Student: An asparagine on one strand of the target meets a whole cluster of binder side chains. The target is a bacterial rhodanese-related sulfurtransferase, and its partner is a 71-residue minibinder.

Target: MDQLAALSEWYRAQCDGDWEHHYGIRIETCDNPGWIVRIDLTGTALASRRFVPIANHIGADGHPIGSQWLDCSVESGVWRGAGDESKLTAILDAFLTWTAQPA

Starting binder: QSIEEFKEYLEKTKAIYRKMPPPEDHELTAGIALNQQMGVKSLDALEEYFKNNPEHYKLFLEAVEELKAEQ

Structure prediction before any mutation:
């Protein structure tokens, strides 16, 4: 199973006839350049699960340092992963790693 | 962190890693999983921890190689 298949499976598990009409997954590019992945956690089992923020090559001002960077956090019921243009799979790995933690 | 406590975190990390699809970057992904087990540290802080604790780093790299070989 690859990262896309694992993400799709997680998404399907959240679909109960109601959640998917309010919430979802967004994957987009950003101007750094890079990727941003946003995943709604509200109403899922992850909504109250602690996430240890990931900051790799992120300066004290919150801006990336150099061309290789990764920045993942949870805020206001949304998991947000961001990284440089080579990091889409790494962002998905970060989320999937967290989903695999024991409850 | 005693060496025994660190080994416990590594065993939990390996268990989580084995549930995942093969990652693109094995060391990075294992580090992410380890950080979630150890708590409130960033990946940058984990890198600094390994600089100050080379025996723990050696054990981590051995765990990464074990996981890669299973893929």
């Amino acid at each position: 199973m690859d990262q896309l298949a694992a993400l799709s499976e997680w998404y399907r598990a959240q679909c109960d006839g109601d959640w998917e009409h309010h919430y979802g997954i967004r994957i987009e590019t950003c101007d750094n350049p890079g990727w941003i992945v946003r995943i709604d956690l509200t109403g899922t089992a992850l909504a109250s699960r602690r996430f240890v923020p990931i900051a790799n090559h992120i300066g004290a001002d919150g801006h990336p340092i150099g061309s290789q960077w990764l920045d993942c956090s949870v805020e206001s019921g949304v998991w947000r992963g961001a990284g440089d243009e080579s990091k889409l799979t790494a962002i998905l790995d970060a989320f999937l790693t967290w989903t695999a933690q024991p409850a | 962190q005693s060496i025994e406590e660190f080994k416990e975190y590594l065993e939990k990390t390996k268990a989580i890693y084995r549930k995942m699809p093969p990652p693109e970057d094995h060391e990075l992904t294992a580090g992410i999983a380890l950080n979630q087990q150890m708590g409130v540290k960033s990946l940058d802080a984990l890198e600094e921890y390994f600089k100050n604790n080379p025996e723990h780093y050696k054990l981590f790299l051995e765990a990464v190689e074990e996981l890669k070989a299973e893929q």

Tutor: That is the target's Asn56, and the site runs from there across its final helix. All structures and binding effects here come from computer prediction, with nothing measured at the bench.

Student: The first mutant has E24D and Q36L. The binder's loop residue Glu24 rests on the target's Thr89, while Gln36, in helix 2, lies against Phe51 and Val52 and hydrogen-bonds to the Val52 backbone. Do these substitutions damage binding?

Tutor: They do; predicted binding suffers badly, and no reliable bound arrangement emerges. Aspartate has less reach and leucine cannot make that hydrogen bond, so either could be responsible.

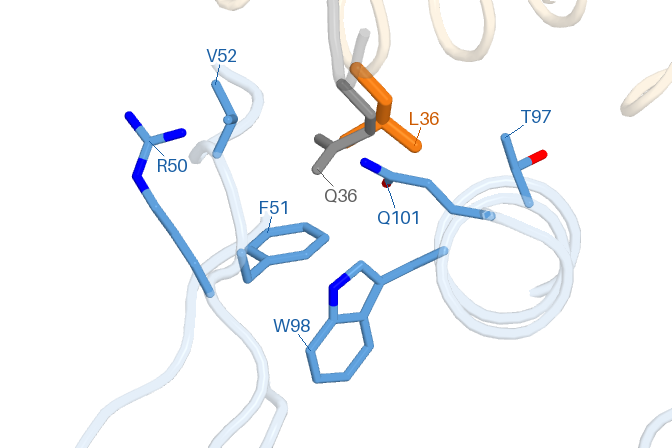
Q36L near the target's Phe51 and Val52, with the old side chain gray, the new one orange and target residues blue. In every panel, a dashed line is a polar contact in that particular model; a bond that most other predictions lack is treated as absent in the text.

Student: Next come P22N and D44E. The binder's Pro22 bonds through its backbone to the target's Gln3, and Asp44, in helix 3, hydrogen-bonds to Asn56 and the His57 backbone. How does this compare with the current lead, still the starting design?

Tutor: It is predicted to bind worse. Asn22 keeps the backbone bond, but the longer Glu44 only grazes the target, and the binder's Glu47 loses its bond to Asn56. Lost proline rigidity could also contribute.

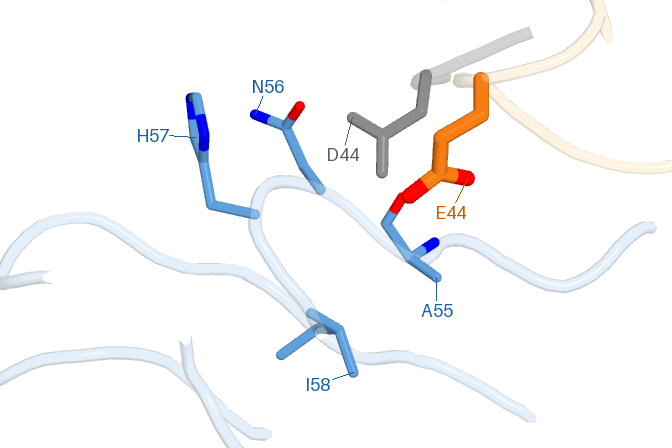
D44E beside the target's Ala55, Asn56, His57 and Ile58.

Student: The binder's Met20, in the first loop, lies against the target's Asp93, Leu96 and Thr97. Is M20N a stronger binder?

Tutor: No, it is predicted to be far weaker, with no dependable docking. A short polar amide probably cannot cover the helix surface as methionine's long, oily chain does.

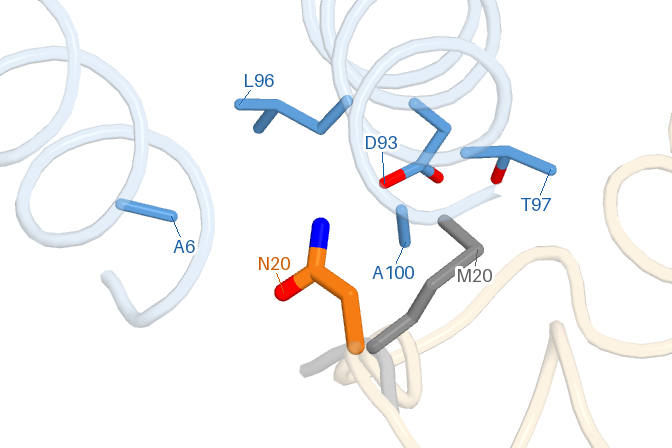
M20N with the target's Asp93, Leu96 and Thr97.

Student: The binder's Pro23, in the same loop, brushes the target's Gln3 and Asp93, and Ala33, in helix 2, brushes Thr97 and Gln101. Do P23Q and A33L together compromise binding?

Tutor: Yes, severely, according to the prediction, which leaves the binder's placement uncertain. A looser loop or an ill-fitting leucine might explain it; this pair cannot tell us which.

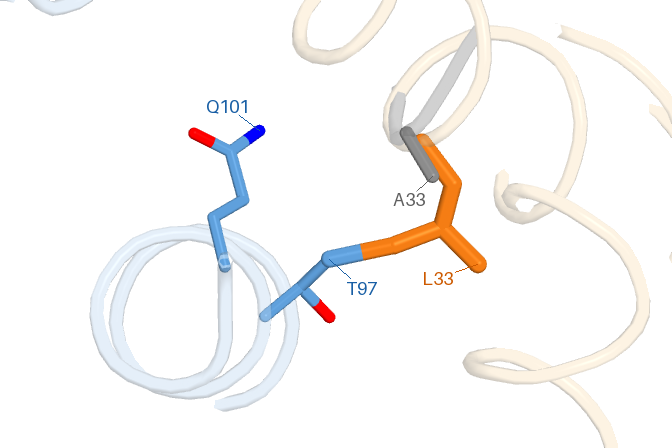
A33L beside the target's Thr97 and Gln101.

Student: Take P22F with S42W. The binder's Pro22 has that backbone bond to Gln3, and Ser42, just before helix 3, sits against the target's Ala55. Do they help or hurt?

Tutor: They are predicted to hurt greatly, and no convincing complex forms. Large rings replace small residues in both loops, so crowding is plausible at either.

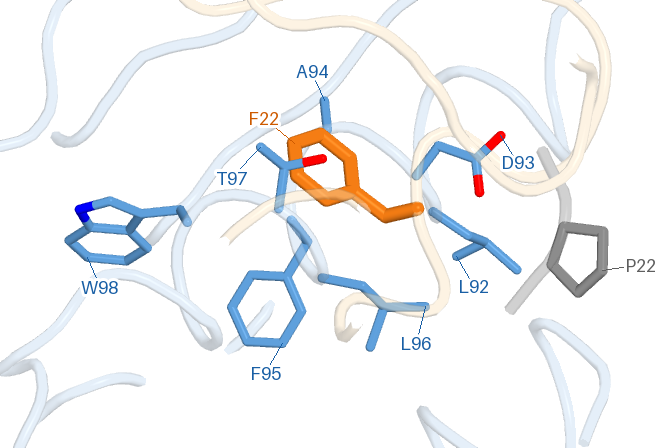
P22F laid onto the earlier design's pose, with the target's Leu92 through Trp98.

Student: In helix 1, the binder's Ile16 touches the target's Ala100, Gln101 and Pro102. What is the expected effect of I16M?

Tutor: It is expected to diminish binding. Met16 touches Thr97 and Gln101 instead, and the binder's Gln37 loses its hydrogen bond to Gln101. Isoleucine's compact, branched shape may suit the end of the target helix better.

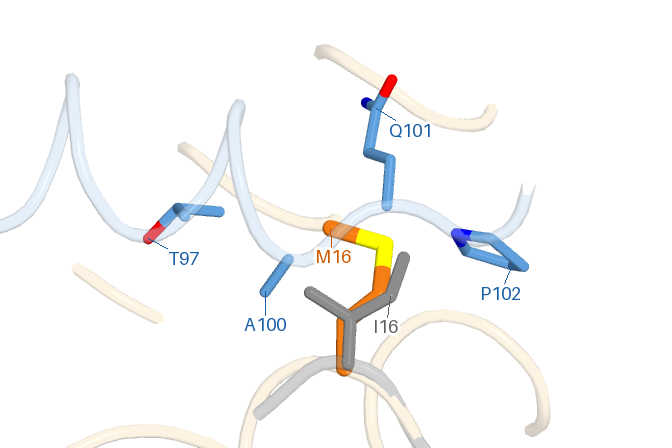
I16M with the target's Thr97, Ala100, Gln101 and Pro102.

Student: The binder's loop residue Pro21 nestles against the target's Asp2, Gln3 and Ala6. Does P21E damage binding?

Tutor: It does; modelled binding suffers. Glu21 keeps only the Asp2 contact, bringing two negative charges together. Repulsion and the loss of the ring's packing probably both count.

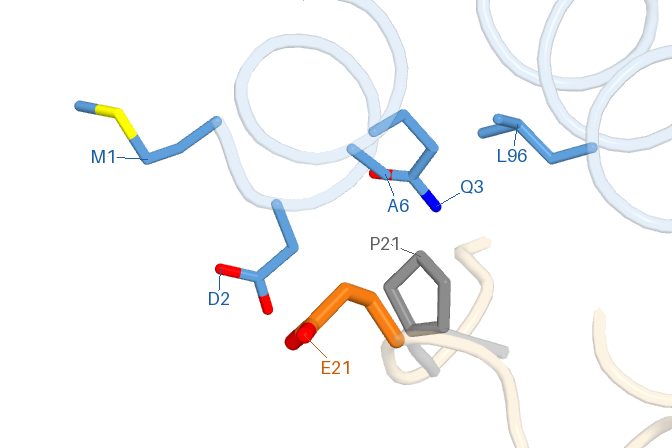
P21E near the target's Asp2, Gln3 and Ala6.

Student: D44G removes the binder side chain that bonds to the target's Asn56 and His57. How does it compare with the current lead?

Tutor: Predicted binding is comparable, so the lead stays. Gly44 makes no lasting contact, and Glu47 again loses its bond to Asn56. Those bonds appear dispensable, perhaps because water can satisfy the same groups, which also cautions against blaming D44E for the earlier decline.

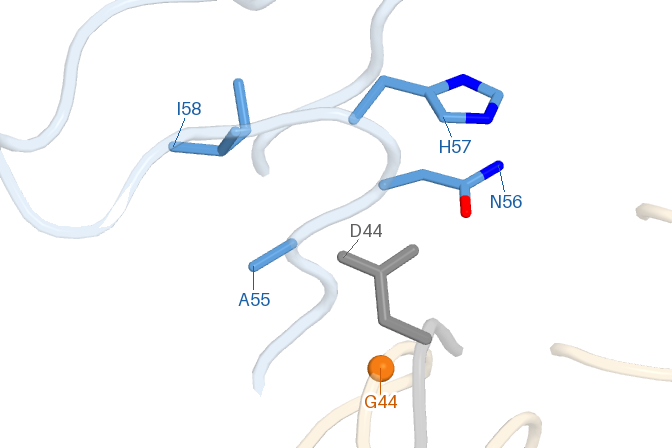
D44G beside the target's Asn56 and His57.

Student: The binder's Lys19, in helix 1, lies against the target's Ala100 and bonds to its backbone, while Asn35, in helix 2, skims Val52. Is the K19F and N35F mutant stronger?

Tutor: No, it is computed to be much weaker, without a trustworthy bound position. Lysine may cap the end of the target helix, which phenylalanine cannot do, but the ring at 35 could also be at fault.

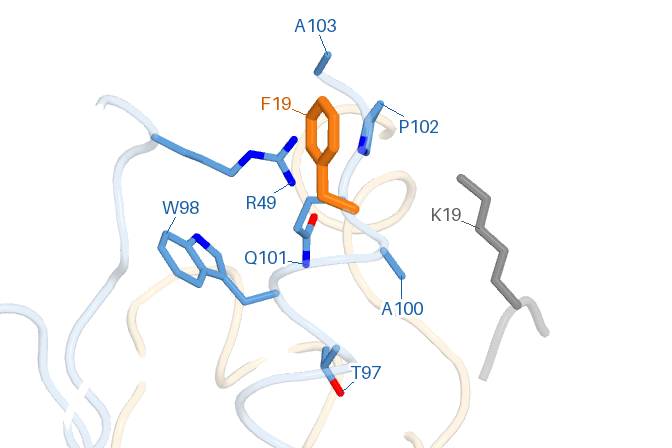
K19F laid onto the earlier design's pose, near the target's Ala100, Gln101 and Pro102.

Student: Does E24S, changing the binder glutamate that rests on the target's Thr89, compromise binding?

Tutor: Yes, heavily, in the prediction, and the docking becomes uncertain. Serine is probably too short to reach Thr89, as the earlier aspartate may have been.

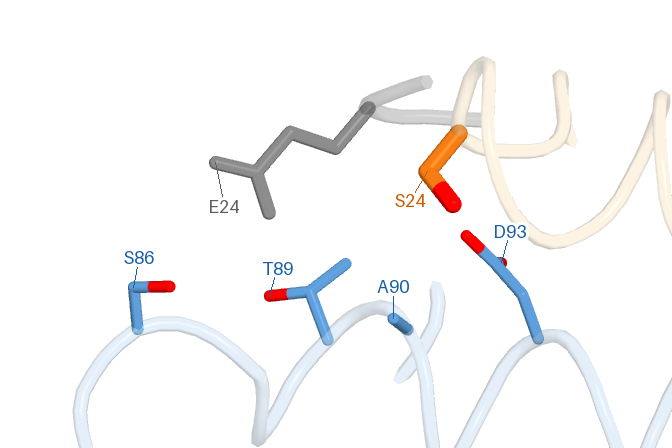
E24S laid onto the earlier design's pose, near the target's Thr89, Ala90 and Asp93.

Student: Now Q36L alone, where the binder's glutamine meets the target's Phe51 and Val52. Does it help or hurt?

Tutor: It is predicted to hurt greatly, again with no settled complex, so this substitution suffices for a loss like the first mutant's. Despite the oily neighbors, the amide's bond to the Val52 backbone seems essential.

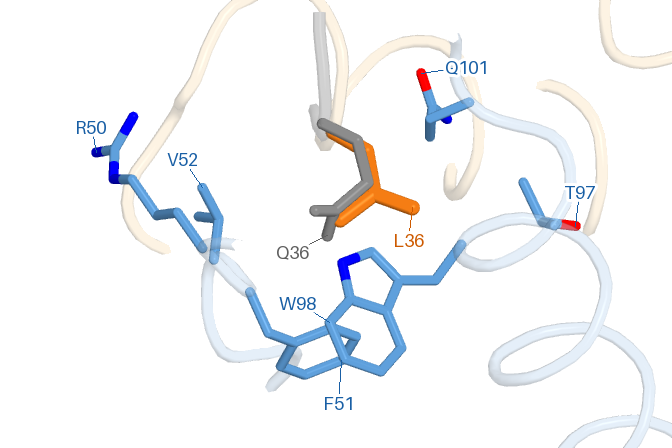
Q36L with the target's Phe51, Val52 and Trp98.

Student: What should I expect from P23L, given the binder proline's faint contact with the target's Gln3 and Asp93?

Tutor: Binding is expected to diminish, and the bound arrangement is doubtful. Such faint contacts hardly explain that; proline may hold the loop in shape for its neighbors.

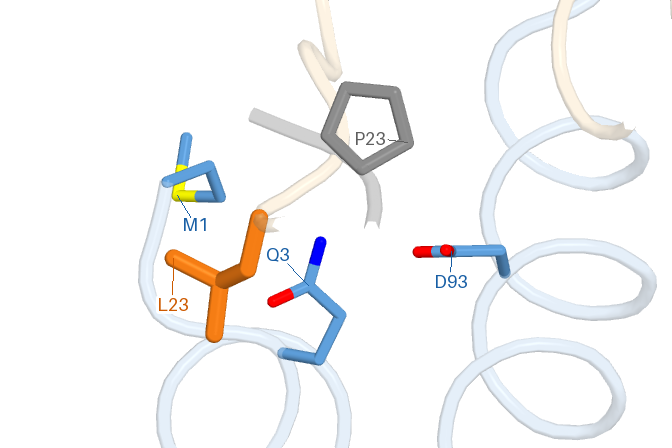
P23L near the target's Met1, Gln3 and Asp93.

Student: The binder's Val40, in the loop after helix 2, just reaches the target's Val52. Does V40S damage binding?

Tutor: It doesn't; predicted binding is stable, and the lead is unchanged. Ser40 makes the same glancing contact, suggesting that this edge position contributes little.

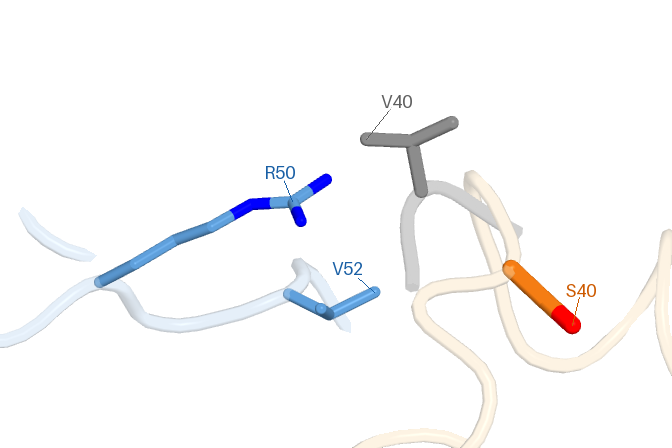
V40S near the target's Arg50 and Val52.

Student: The binder's Ala33 only brushes the target's Thr97 and Gln101. Following A33I, how does it compare with the current lead?

Tutor: It is predicted to bind far better and becomes the new lead. Ile33 presses against Thr97, probably filling space that alanine left open. The binder's Ile16 also reaches Thr97 and Leu28 meets the target's Lys87, although Ile32 leaves Thr97. The earlier leucine at 33 came with P23Q, so it is no clean comparison.

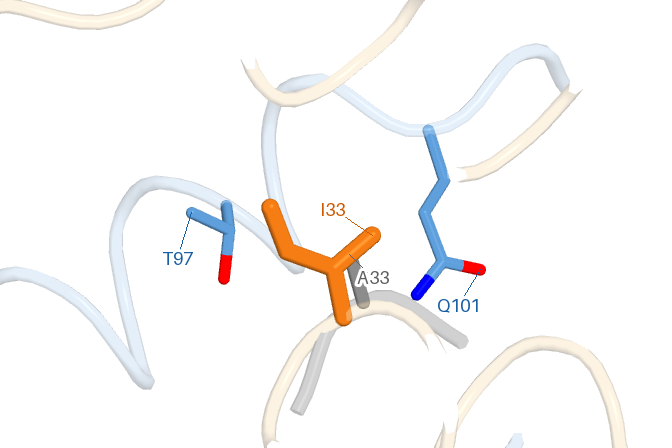
A33I beside the target's Thr97 and Gln101.

Student: In this lead, the binder's Ile16 touches the target's Thr97, Gln101 and Pro102, and Pro21 touches Met1, Asp2 and Gln3. Is a mutant with I16L and P21K stronger?

Tutor: No, it is predicted to be far weaker. Leu16 trades Pro102 for Ala100, Lys21 finds no stable partner, and the binder's Lys19 and Pro22 lose their hydrogen bonds. The blame cannot be divided, but a positive charge near Asp2 seems no ready replacement for proline.

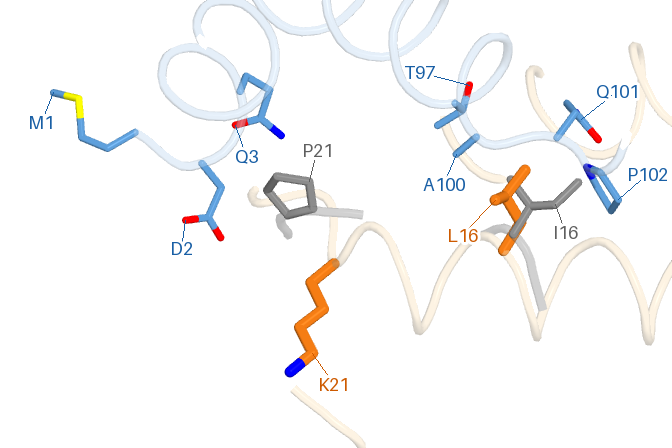
I16L and P21K with the target's Met1 through Gln3, Thr97 and Ala100 through Pro102.

Student: The binder's Leu28, in helix 2, leans on the target's Lys87. Does L28M compromise binding?

Tutor: Yes, the prediction is worse. Met28 still leans on Lys87, so the contacts offer no explanation; it may add flexibility without gaining anything.

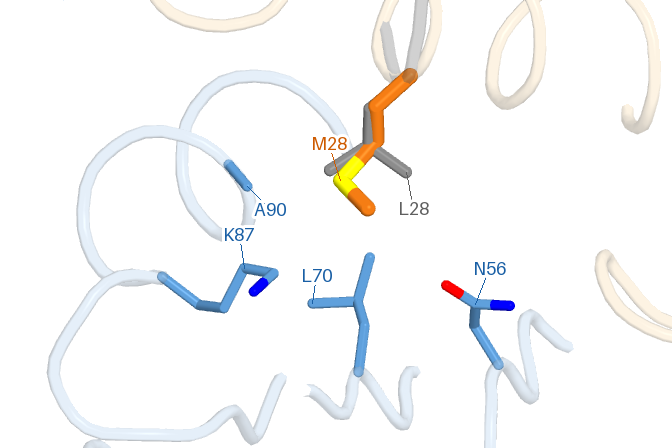
L28M with the target's Asn56, Leu70, Lys87 and Ala90.

Student: The binder's Tyr17, in helix 1, has no persistent target contact. Does Y17F help or hurt?

Tutor: It is predicted to help, and joins A33I in the current lead. Phe17 stays clear of the target too, but the binder's Thr29 gains a hydrogen bond to Asp93, while Ile16 slips off Pro102. Removing the hydroxyl may act indirectly, by adjusting the binder's own packing.

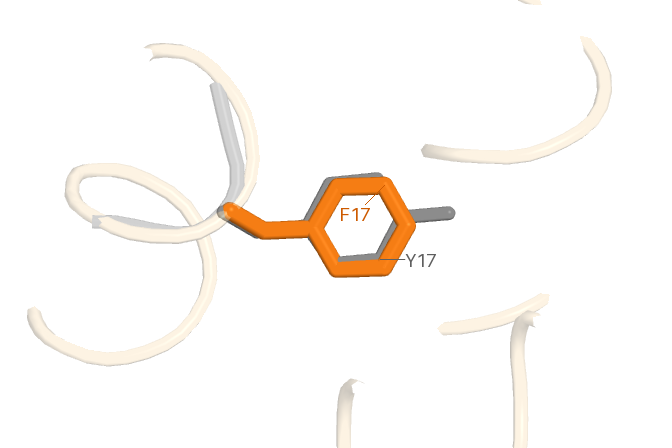
Y17F, with no target residue close enough to be drawn.

Student: In helix 2, the binder's Leu28 touches the target's Lys87, and Asn35 skims Val52, Pro53 and Ile54. What is the expected effect of L28Y with N35Q?

Tutor: They are expected to enhance binding, and both are kept. Tyr28 spreads across Asn56, Leu70, Lys87 and Ala90 and hydrogen-bonds to Asn56, which methionine could not do. The longer Gln35 bonds to the Pro53 backbone. Either or both could supply the gain.

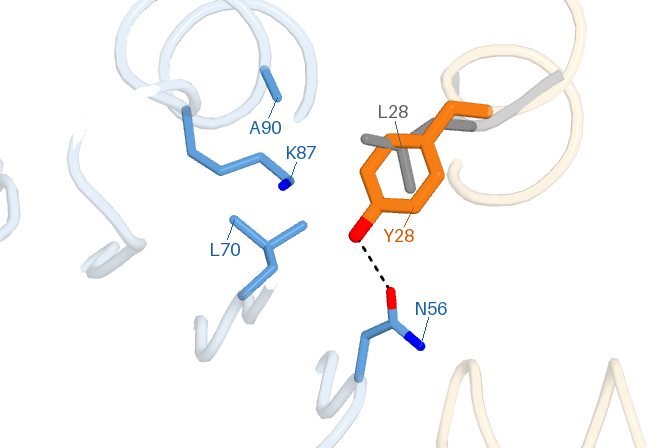
L28Y with the target's Asn56, Leu70, Lys87 and Ala90.

Student: Which design is best overall?

Tutor: That one, carrying Y17F, L28Y, A33I and N35Q. It is predicted to bind far better than the start, with a confidently modelled interface.

Final binder: QSIEEFKEYLEKTKAIFRKMPPPEDHEYTAGIILQQQMGVKSLDALEEYFKNNPEHYKLFLEAVEELKAEQ

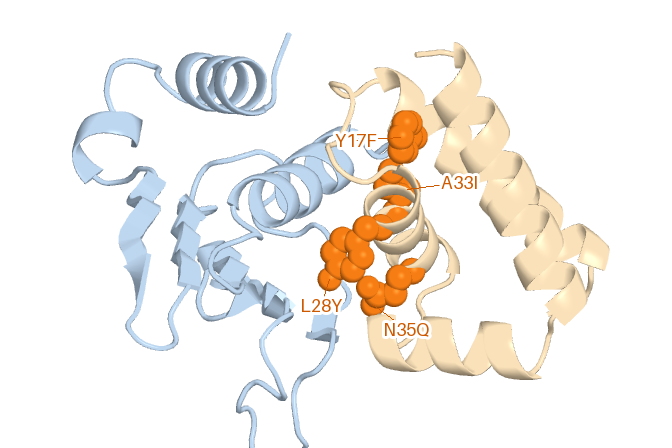
The final complex, with the target pale blue, the binder pale orange and side chains that differ from the start as orange spheres.

Student: So what does this target want from a binder?

Tutor: The predictions favor nonpolar cover around the target's Thr97, from the binder's Ile16, Met20 and Ile33, with Phe17 behind the interface. They favor hydrogen bonds to the target's backbone, above all from Gln36 to Val52, and possibly from Lys19 to Ala100 and Gln35 to Pro53. The binder's first loop does best with prolines at 21 to 23 and a glutamate at 24 long enough to reach the target's Thr89, while Tyr28 appears to suit the patch between Asn56 and Lys87.

Binder positions 40 and 44 tolerate smaller residues. The predictions argue against short polar side chains at 20 or 24, leucine at 36, methionine at 16 or 28, and a negative charge beside the target's Asp2. Bulky rings at 19, 22, 35 and 42 also fare poorly, though they appear only in pairs.